# An antibody Fv against an archaeal thioredoxin-like protein

The surface covered by this antibody combined a helical stretch of the target with neighbouring loops and strands, mixing small hydrophobic patches with positively charged side chains. The target was a thioredoxin-like fold domain-containing protein from a Candidatus Bathyarchaeota archaeon. Every structure and every effect on binding described here came from computation, not experiment.

Target sequence: MEEEAVLFVKSEKIEHVEWSMPHHDHWCSAGYRATKTDFVLGEEDRKAVEALEKSGLNYKVIDLTFASAATRLKAKLEGVNTTPTLTYKGRKIKGLQQILNMLTAVANIQQK

Starting Fv: VH: EVQLEQSGAELMKPGASVKISCKATGYSFSWSYMEWIKQRPGHSLEWIGEIDPKDGILYYNEKVKGKVTFTADASSNTAYMQLSSLTSEDSAVYYCARVADGQLYWGQGTTLTVSS VL: DIELTQSPATLSVTPGDSVSLSCRASQSVGESLHWYQQKSHESPRLLIKYASERASGIPSRFSGSGSGTDFTLSINSVETEDFGVYFCQQSDSDSVTFGGGTKLDIK

Folding the sequences together gives this model.
């Protein structure tokens, strides 16, 4: 059975400052500041996901932002301290460029 | 070397609030969770939660919801834990901790005593 | 939450003795079980991760074994600096929990 590749990513918290006008009936002209929160993958994490999707490997993606406390601690103790980080066949590859290089090497081997 | 330096012991009255600090030195606040742990005398260690000090993402143990608030100041490499509406059950040593370079580092602990 | 039960609560030994400390989980945690040492008036220190892997800088007299629900920390030839409290901790479930501790005392 083919070993599964596991990609670790971490969605980034993005806070938006939104200004709203006061209600016409009772307020001065000054607006109120409101904050909205979104979570988005950084460019390197997103590109790593895309490359892994195109690789043909069996894989899963773990977004550490939404993982349980146990999963986050487990990843840290196993040496996952940056993202993107790919684990495959006992190897741990950190960083987008290094992941891309490994996926290219795997594709070349599989063509033989 | 990573070091975590916590603020000093606190003696507080019931109903008050307290803010405990944990300053990291040895390298910058990278993306790495700061853990908070409670240790009451005669009780087990209890995980309170964690904060990513870079972007403020927070995780609380459900048992402390409403009691605890985490904040961080990335520019000073300092994480904070505020406990509100203090009771005698909050008397404990509180630790911050983090994983860095495959190692688990703990602060020295902050003793909180809540008494009338 | 997964409960971790440590036994014995206190273990009195003479330096040079070899000892074993037990940690039992209420359900399987696989190998996601870690051991900490806490000396008097100090913060905890990670000793063993994943049941059997010594953390960096930990002397070889410390070893861990077990999987599933039953785990053992062994100290071969206890030294005077080894006295203190030992905690197990699991990281397999959605939460992180600790055992109640075993106090290793001088006899």
């Amino acid at each position: 059975m083919e070993e599964e590749a596991v990609l670790f990513v971490k969605s980034e918290k993005i806070e938006h400052v939104e200004w709203s006008m006061p209600h016409h009936d009772h307020w001065c002209s000054a607006g109120y500041r409101a904050t909205k929160t979104d979570f988005v993958l950084g460019e390197e994490d997103r590109k790593a996901v895309e490359a892994l999707e195109k690789s043909g490997l069996n894989y899963k993606v773990i977004d550490l932002t939404f993982a349980s406390a146990a999963t986050r601690l487990k990843a840290k103790l196993e040496g996952v301290n940056t993202t993107p980080t790919l684990t495959y066949k006992g190897r741990k590859i950190k960083g987008l460029q290094q992941i891309l290089n490994m996926l290219t090497a795997v594709a070349n081997i599989q063509q033989k | 070397e990573v070091q975590l330096e916590q603020s000093g012991a606190e003696l507080m009255k019931p109903g008050a609030s307290v803010k405990i600090s944990c300053k990291a030195t040895g390298y910058s606040f990278s993306w790495s969770y700061m853990e908070w742990i409670k240790q009451r005398p005669g009780h087990s260690l209890e995980w309170i939660g964690e904060i990513d000090p870079k972007d403020g993402i927070l995780y609380y143990n459900e048992k402390v919801k409403g009691k605890v608030t985490f904040t961080a100041d990335a520019s000073s490499n300092t994480a904070y834990m505020q406990l509100s509406s203090l009771t005698s059950e909050d008397s404990a040593v509180y630790y911050c901790a983090r994983v860095a370079d495959g190692q688990l580092y703990w602060g020295q602990g902050t003793t909180l005593t809540v008494s009338s | 939450d997964i409960e971790l039960t440590q036994s014995p609560a206190t273990l009195s030994v003479t330096p040079g003795d070899s000892v074993s400390l037990s940690c039992r989980a209420s359900q399987s945690v696989g190998e996601s079980l870690h051991w900490y040492q806490q000396k008097s008036h100090e913060s905890p220190r990670l000793l063993i991760k994943y049941a059997s892997e010594r953390a960096s800088g930990i002397p070889s007299r410390f070893s861990g074994s077990g999987s599933g629900t039953d785990f053992t920390l062994s100290i071969n030839s206890v030294e005077t600096e080894d006295f203190g409290v030992y905690f197990c901790q699991q990281s397999d479930s959605d939460s992180v929990t600790f055992g109640g501790g075993t106090k290793l005392d001088i006899k």

Residues are numbered sequentially along each chain. At the outset, the heavy chain lay against target residues including Lys10, Lys13, Thr65, Arg72 and Lys76, while the light chain covered a stretch from Ser68 to Glu78. Each step mutated the parent, meaning the best design up to that point.

## 1. Heavy-chain Ser32Thr

The Ser32Thr substitution was predicted to be neutral with respect to affinity. Neither serine nor threonine made steady contact with the target from this CDR-H1 position, so the extra methyl group probably had nothing to engage. Heavy-chain Tyr59 stopped packing on target Thr65, at no evident cost. The parent was kept.

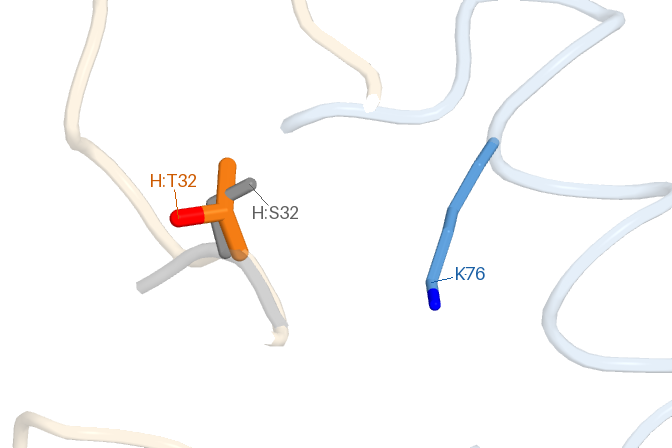
Heavy-chain Ser32Thr near target Lys76, with the old side chain in gray, the new one in orange and target residues in blue. Each close-up shows one of several predicted models, with close polar atoms joined by dashes; only those that persist from model to model count as bonds in the text.

## 2. Heavy-chain Ile57Phe

Against the parent, Ile57Phe was predicted to leave the antibody a poorer binder. In CDR-H2, isoleucine had packed against target Lys13, Phe39 and Thr65. The mutant could not be placed reliably on the target, but a rigid ring may have been too bulky for that space. Isoleucine stayed.

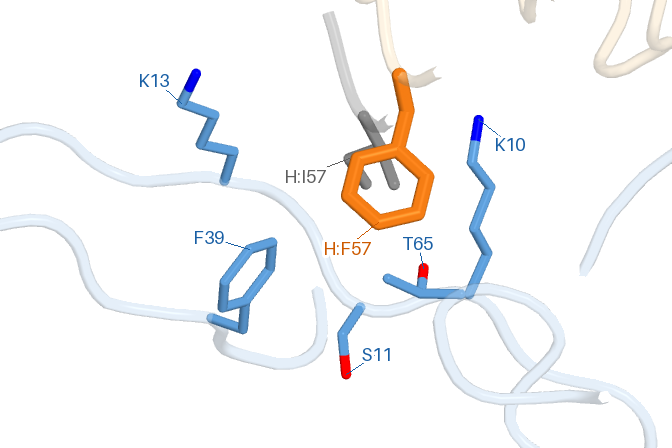
Heavy-chain Ile57Phe with target Lys13, Phe39 and Thr65.

## 3. Heavy-chain Tyr59Phe

Tyr59Phe likely made the antibody a looser binder. This CDR-H2 tyrosine had hydrogen-bonded to the backbone of target Thr65 and packed on Thr65 and Arg72. The mutant's binding mode was uncertain. Since phenylalanine lacks only the hydroxyl, the hydrogen bond probably mattered, and the mutation was dropped.

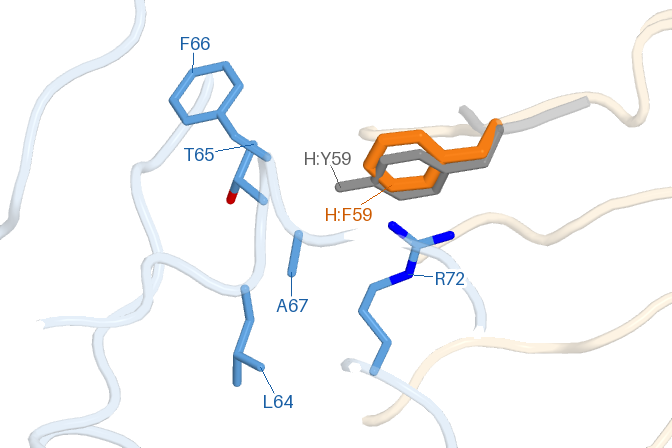
Heavy-chain Tyr59Phe with target Thr65 and Arg72.

## 4. Heavy-chain Asp55Ser and Tyr59Leu

The expected effect of Asp55Ser with Tyr59Leu on affinity was detrimental. In CDR-H2, Asp55 had formed a salt bridge with target Lys10 and packed on Lys13. Serine removed that charge, while leucine removed the ring and hydroxyl of Tyr59. No dependable structure emerged, and the blame could not be divided. Neither mutation was kept.

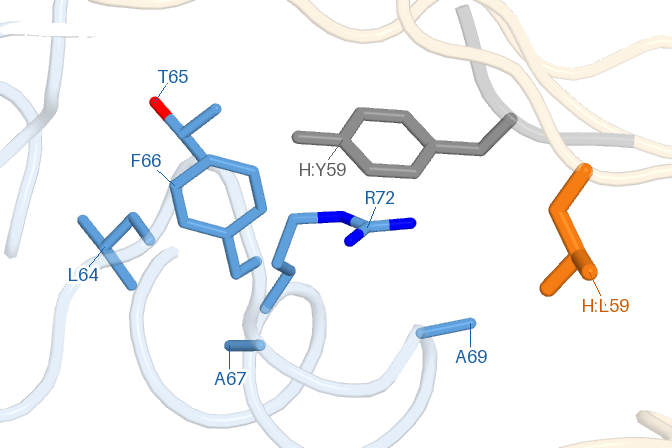
Heavy-chain Tyr59Leu with target Leu64, Thr65 and Arg72.

## 5. Heavy-chain Ser32Gly and Tyr59Val

For Ser32Gly with Tyr59Val, the computed verdict was an impaired binder. Ser32 had no lasting target contact to lose, whereas valine could not replace the hydrogen bond from Tyr59 to target Thr65. That made position 59 the likelier cause, although a more flexible CDR-H1 could have contributed. The complex was not modelled convincingly, and the parent stood.

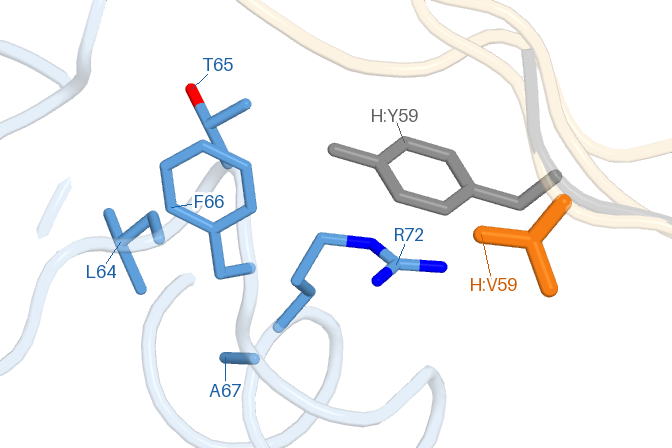
Heavy-chain Tyr59Val, laid onto the parent's pose, with target Thr65 and Arg72.

## 6. Heavy-chain Ile57Tyr

The Ile57Tyr substitution reduced predicted affinity. As with phenylalanine, the antibody's placement became uncertain. The space beside target Lys13, Phe39 and Thr65 seemed to suit a compact, branched side chain better than either ring, so isoleucine remained.

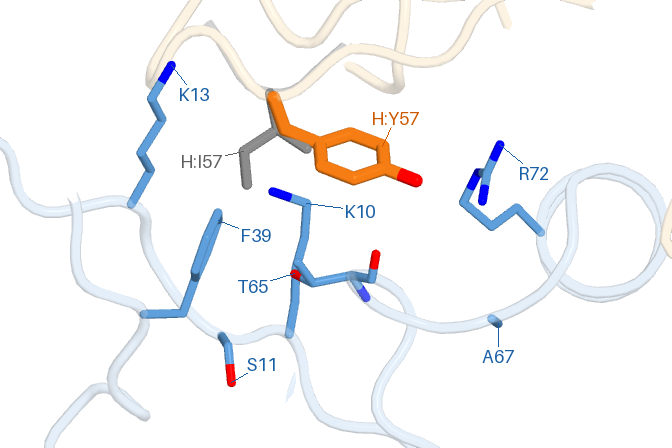
Heavy-chain Ile57Tyr, overlaid on the parent's pose, with target Lys13, Phe39 and Thr65.

## 7. Heavy-chain Val99Ile

Compared with the parent, Val99Ile was predicted to give a better binder. Both residues packed on target Lys76 from CDR-H3. Lysine offers a long hydrocarbon stem beneath its charge, and the extra carbon of isoleucine may have covered it more fully. This variant became the parent.

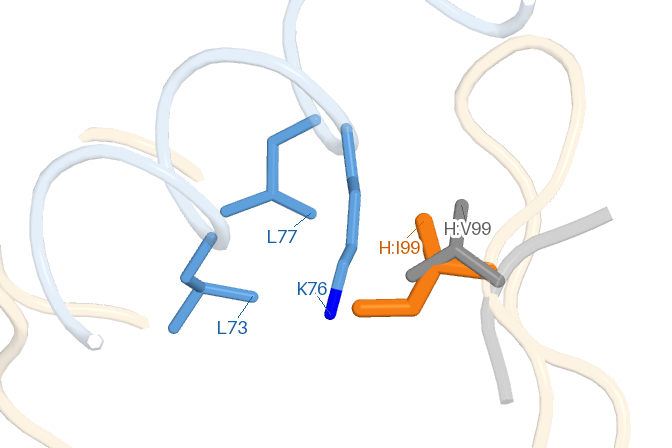
Heavy-chain Val99Ile with target Leu73, Lys76 and Leu77.

## 8. Heavy-chain Ala100Ile

Ala100Ile likely made the antibody a much tighter binder. Alanine had made no steady target contact, and isoleucine only grazed target Asn81. Its CDR-H3 neighbours gained more: Ile99 and Asp101 formed backbone hydrogen bonds to Asn81, and Asp101 formed a salt bridge with target Lys94.

The branched side chain may therefore have worked indirectly, settling the loop into a shape that matched the target. Heavy-chain Asp55 lost its salt bridge with target Lys10, a cost that was apparently outweighed. The mutation was carried forward.

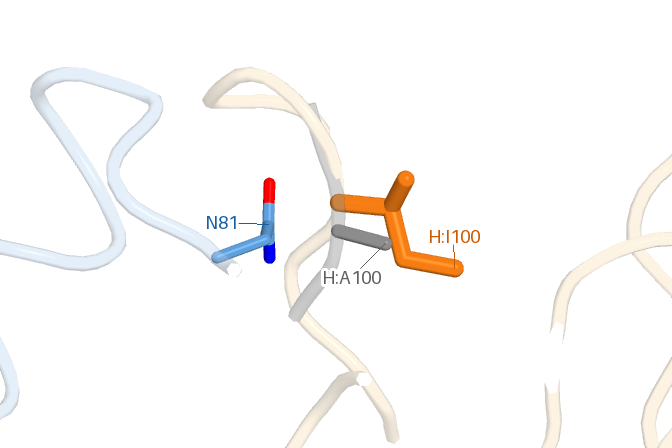
Heavy-chain Ala100Ile beside target Asn81.

## 9. Heavy-chain Ser32Tyr

No effect on affinity was expected from Ser32Tyr. Serine now brushed target Asn81, and tyrosine packed against it. Heavy-chain Asp101 gained a different hydrogen bond to Asn81, but the backbone bonds from Ile99 and Asp101 disappeared, as did a salt bridge between heavy-chain Lys54 and target Glu12. Gains and losses appeared to cancel, and serine was retained.

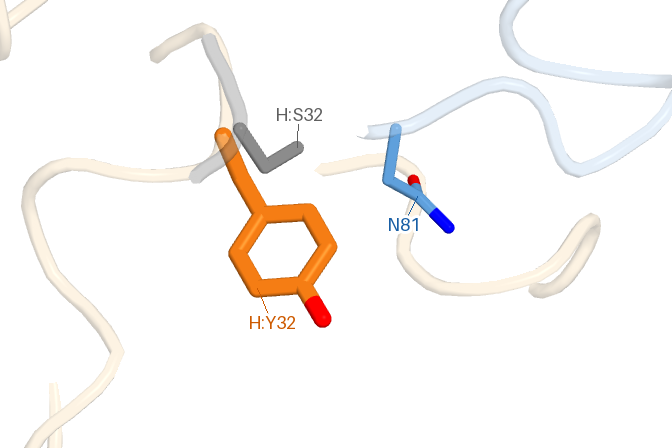
Heavy-chain Ser32Tyr beside target Asn81.

## 10. Light-chain Ser91Ile

The Ser91Ile variant was modelled as an impaired binder. In CDR-L3, serine had packed on target Leu73, and isoleucine reached Lys74 as well. Light-chain Tyr50 traded its packing on target Leu77 for packing and a hydrogen bond with Glu78. Heavy-chain Gly102 gained a backbone hydrogen bond with target Lys76, while Ile99 lost its bond to Asn81. The added bulk may have nudged the interface into a less favorable fit despite the new contacts. It was not kept.

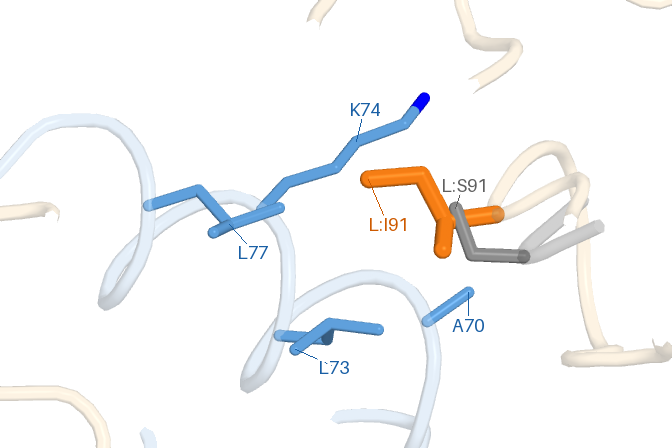
Light-chain Ser91Ile with target Leu73, Lys74 and Leu77.

## 11. Heavy-chain Gly102Thr

The Gly102Thr substitution lowered the computed affinity. This CDR-H3 glycine had lightly touched target Lys76, Leu77 and Gly79, and threonine added only a glancing contact with Glu78. Heavy-chain Ile99 stopped packing on target Leu77. Farther away, heavy-chain Lys54 lost its salt bridge with target Glu12, and Asp55 its hydrogen bond to the target Lys13 backbone. Glycine, which may have let the loop sit closer, stayed.

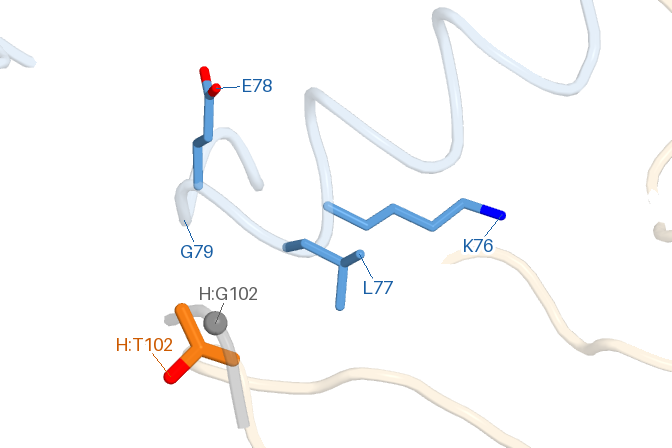
Heavy-chain Gly102Thr with target Lys76, Leu77, Glu78 and Gly79.

## 12. Heavy-chain Tyr33Asp

Against the parent, Tyr33Asp was predicted to yield a poorer binder. The CDR-H1 tyrosine had packed on target Lys10, Arg72 and Lys76. Aspartate instead formed salt bridges with Lys10 and Lys76, and light-chain Tyr50 gained a hydrogen bond to the backbone of target Lys74. Charge pairing, which requires shedding bound water, apparently did not repay the loss of a broad ring against those long side chains. Tyrosine was kept.

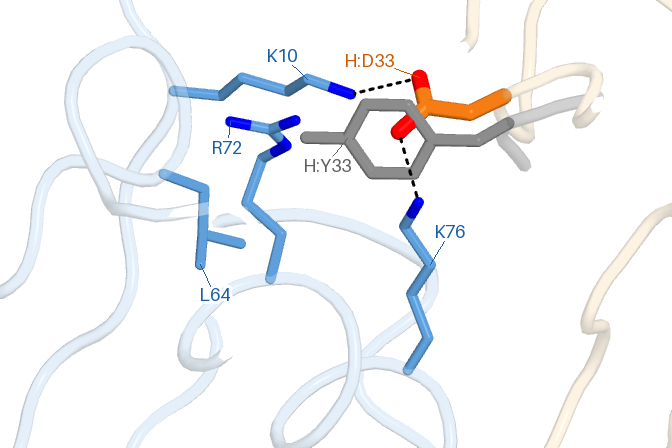
Heavy-chain Tyr33Asp with target Lys10, Arg72 and Lys76.

## 13. Heavy-chain Tyr59Val and Gly102Ile

Together, Tyr59Val and Gly102Ile likely made the antibody a far looser binder. Valine gave up the tyrosine's hold on target Thr65 and Arg72, and isoleucine put bulk where glycine had skirted target Lys76 and Leu77. No trustworthy complex was obtained. Earlier mutations at each position had scored poorly, so either or both could have been responsible. The parent was unchanged.

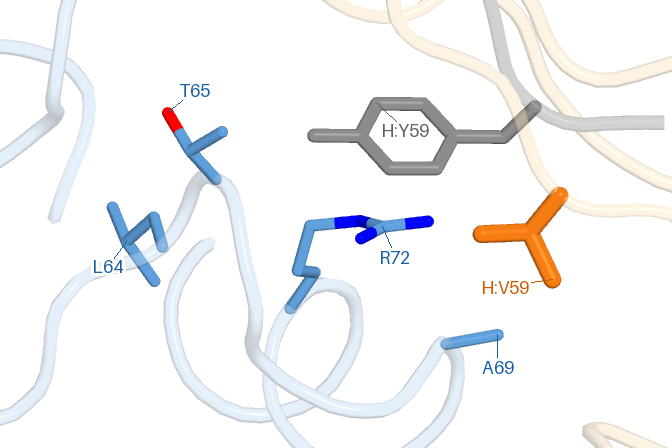
Heavy-chain Tyr59Val with target Thr65, Ala69 and Arg72.

## 14. Heavy-chain Asp55Glu and light-chain Val96Leu

The predicted effect of Asp55Glu with Val96Leu on affinity was beneficial. Heavy-chain Asp55 had packed on target Lys13 and hydrogen-bonded to its backbone; glutamate instead packed on target Glu12, bringing like charges close. In CDR-L3, leucine packed on target Ala69 as valine had.

Light-chain Asp94 gained packing and a hydrogen bond to the backbone at target Ala69, and heavy-chain Ile57 shifted from target Lys13 to Thr65. Heavy-chain Lys54 lost its salt bridge with target Glu12, and light-chain His34 its packing on target Leu77. A closer fit around Ala69 may have helped, but the contacts gave no clear explanation, and neither mutation was tested alone. Both were carried forward.

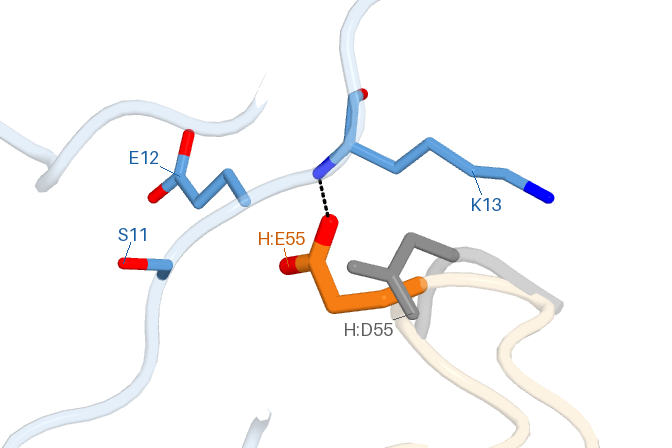
Heavy-chain Asp55Glu with target Ser11, Glu12 and Lys13.

## 15. Heavy-chain Glu50Trp

For Glu50Trp, the computed verdict was a severely impaired binder. At the base of CDR-H2, glutamate had formed salt bridges with target Arg72 and Lys76. The mutant had no credible placement, plausibly because tryptophan both removed their charge partner and crowded the site. Glutamate stayed.

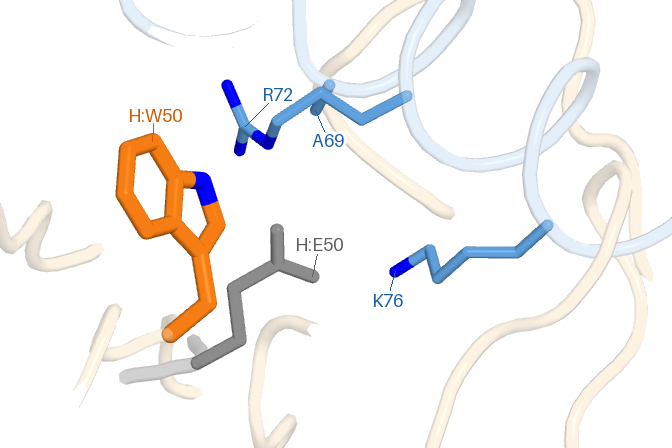
Heavy-chain Glu50Trp, superposed on the parent's pose, with target Ala69, Arg72 and Lys76.

## The resulting design

The best design came from step 14 and carried heavy-chain Asp55Glu, Val99Ile and Ala100Ile with light-chain Val96Leu. It was predicted to bind far better than the starting Fv, with a confidently modelled interface.

Final Fv: VH: EVQLEQSGAELMKPGASVKISCKATGYSFSWSYMEWIKQRPGHSLEWIGEIDPKEGILYYNEKVKGKVTFTADASSNTAYMQLSSLTSEDSAVYYCARIIDGQLYWGQGTTLTVSS VL: DIELTQSPATLSVTPGDSVSLSCRASQSVGESLHWYQQKSHESPRLLIKYASERASGIPSRFSGSGSGTDFTLSINSVETEDFGVYFCQQSDSDSLTFGGGTKLDIK

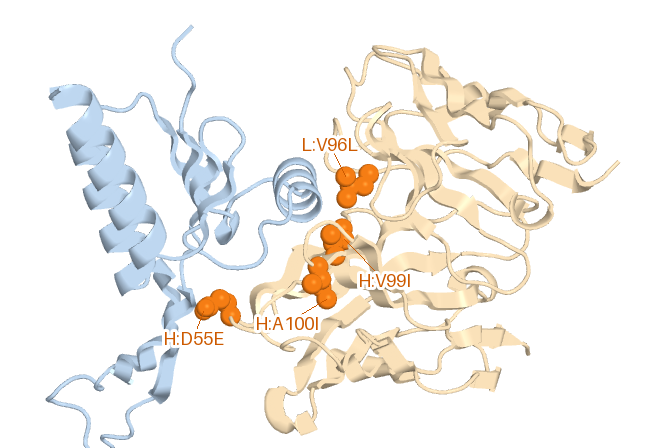
The final complex, with the target in pale blue, the antibody in pale orange and side chains that differ from the start as orange spheres.

## What the predictions favored

Target Arg72 and Lys76 called for both charge and cover: acidic partners from heavy-chain Glu50 and Glu35, and packing from the Tyr33 ring and, on Lys76, Ile99. Heavy-chain Asp52 paired with target Lys10. Around target Thr65, the models preferred tyrosine at heavy-chain 59, for its hydroxyl, and compact isoleucine at 57.

The largest predicted gain came from isoleucine at heavy-chain 100, which accompanied CDR-H3 engaging target Asn81 and Lys94. On the light chain, Lys49 and Tyr50 covered target Leu77, while Asp94 and Leu96 met target Ala69.

The predictions argued against rings at heavy-chain 57, replacing Tyr59, trading Tyr33 for an acid or Glu50 for a bulky aromatic, and enlarging heavy-chain Gly102 or light-chain Ser91. Heavy-chain 32 tolerated threonine or tyrosine without benefit.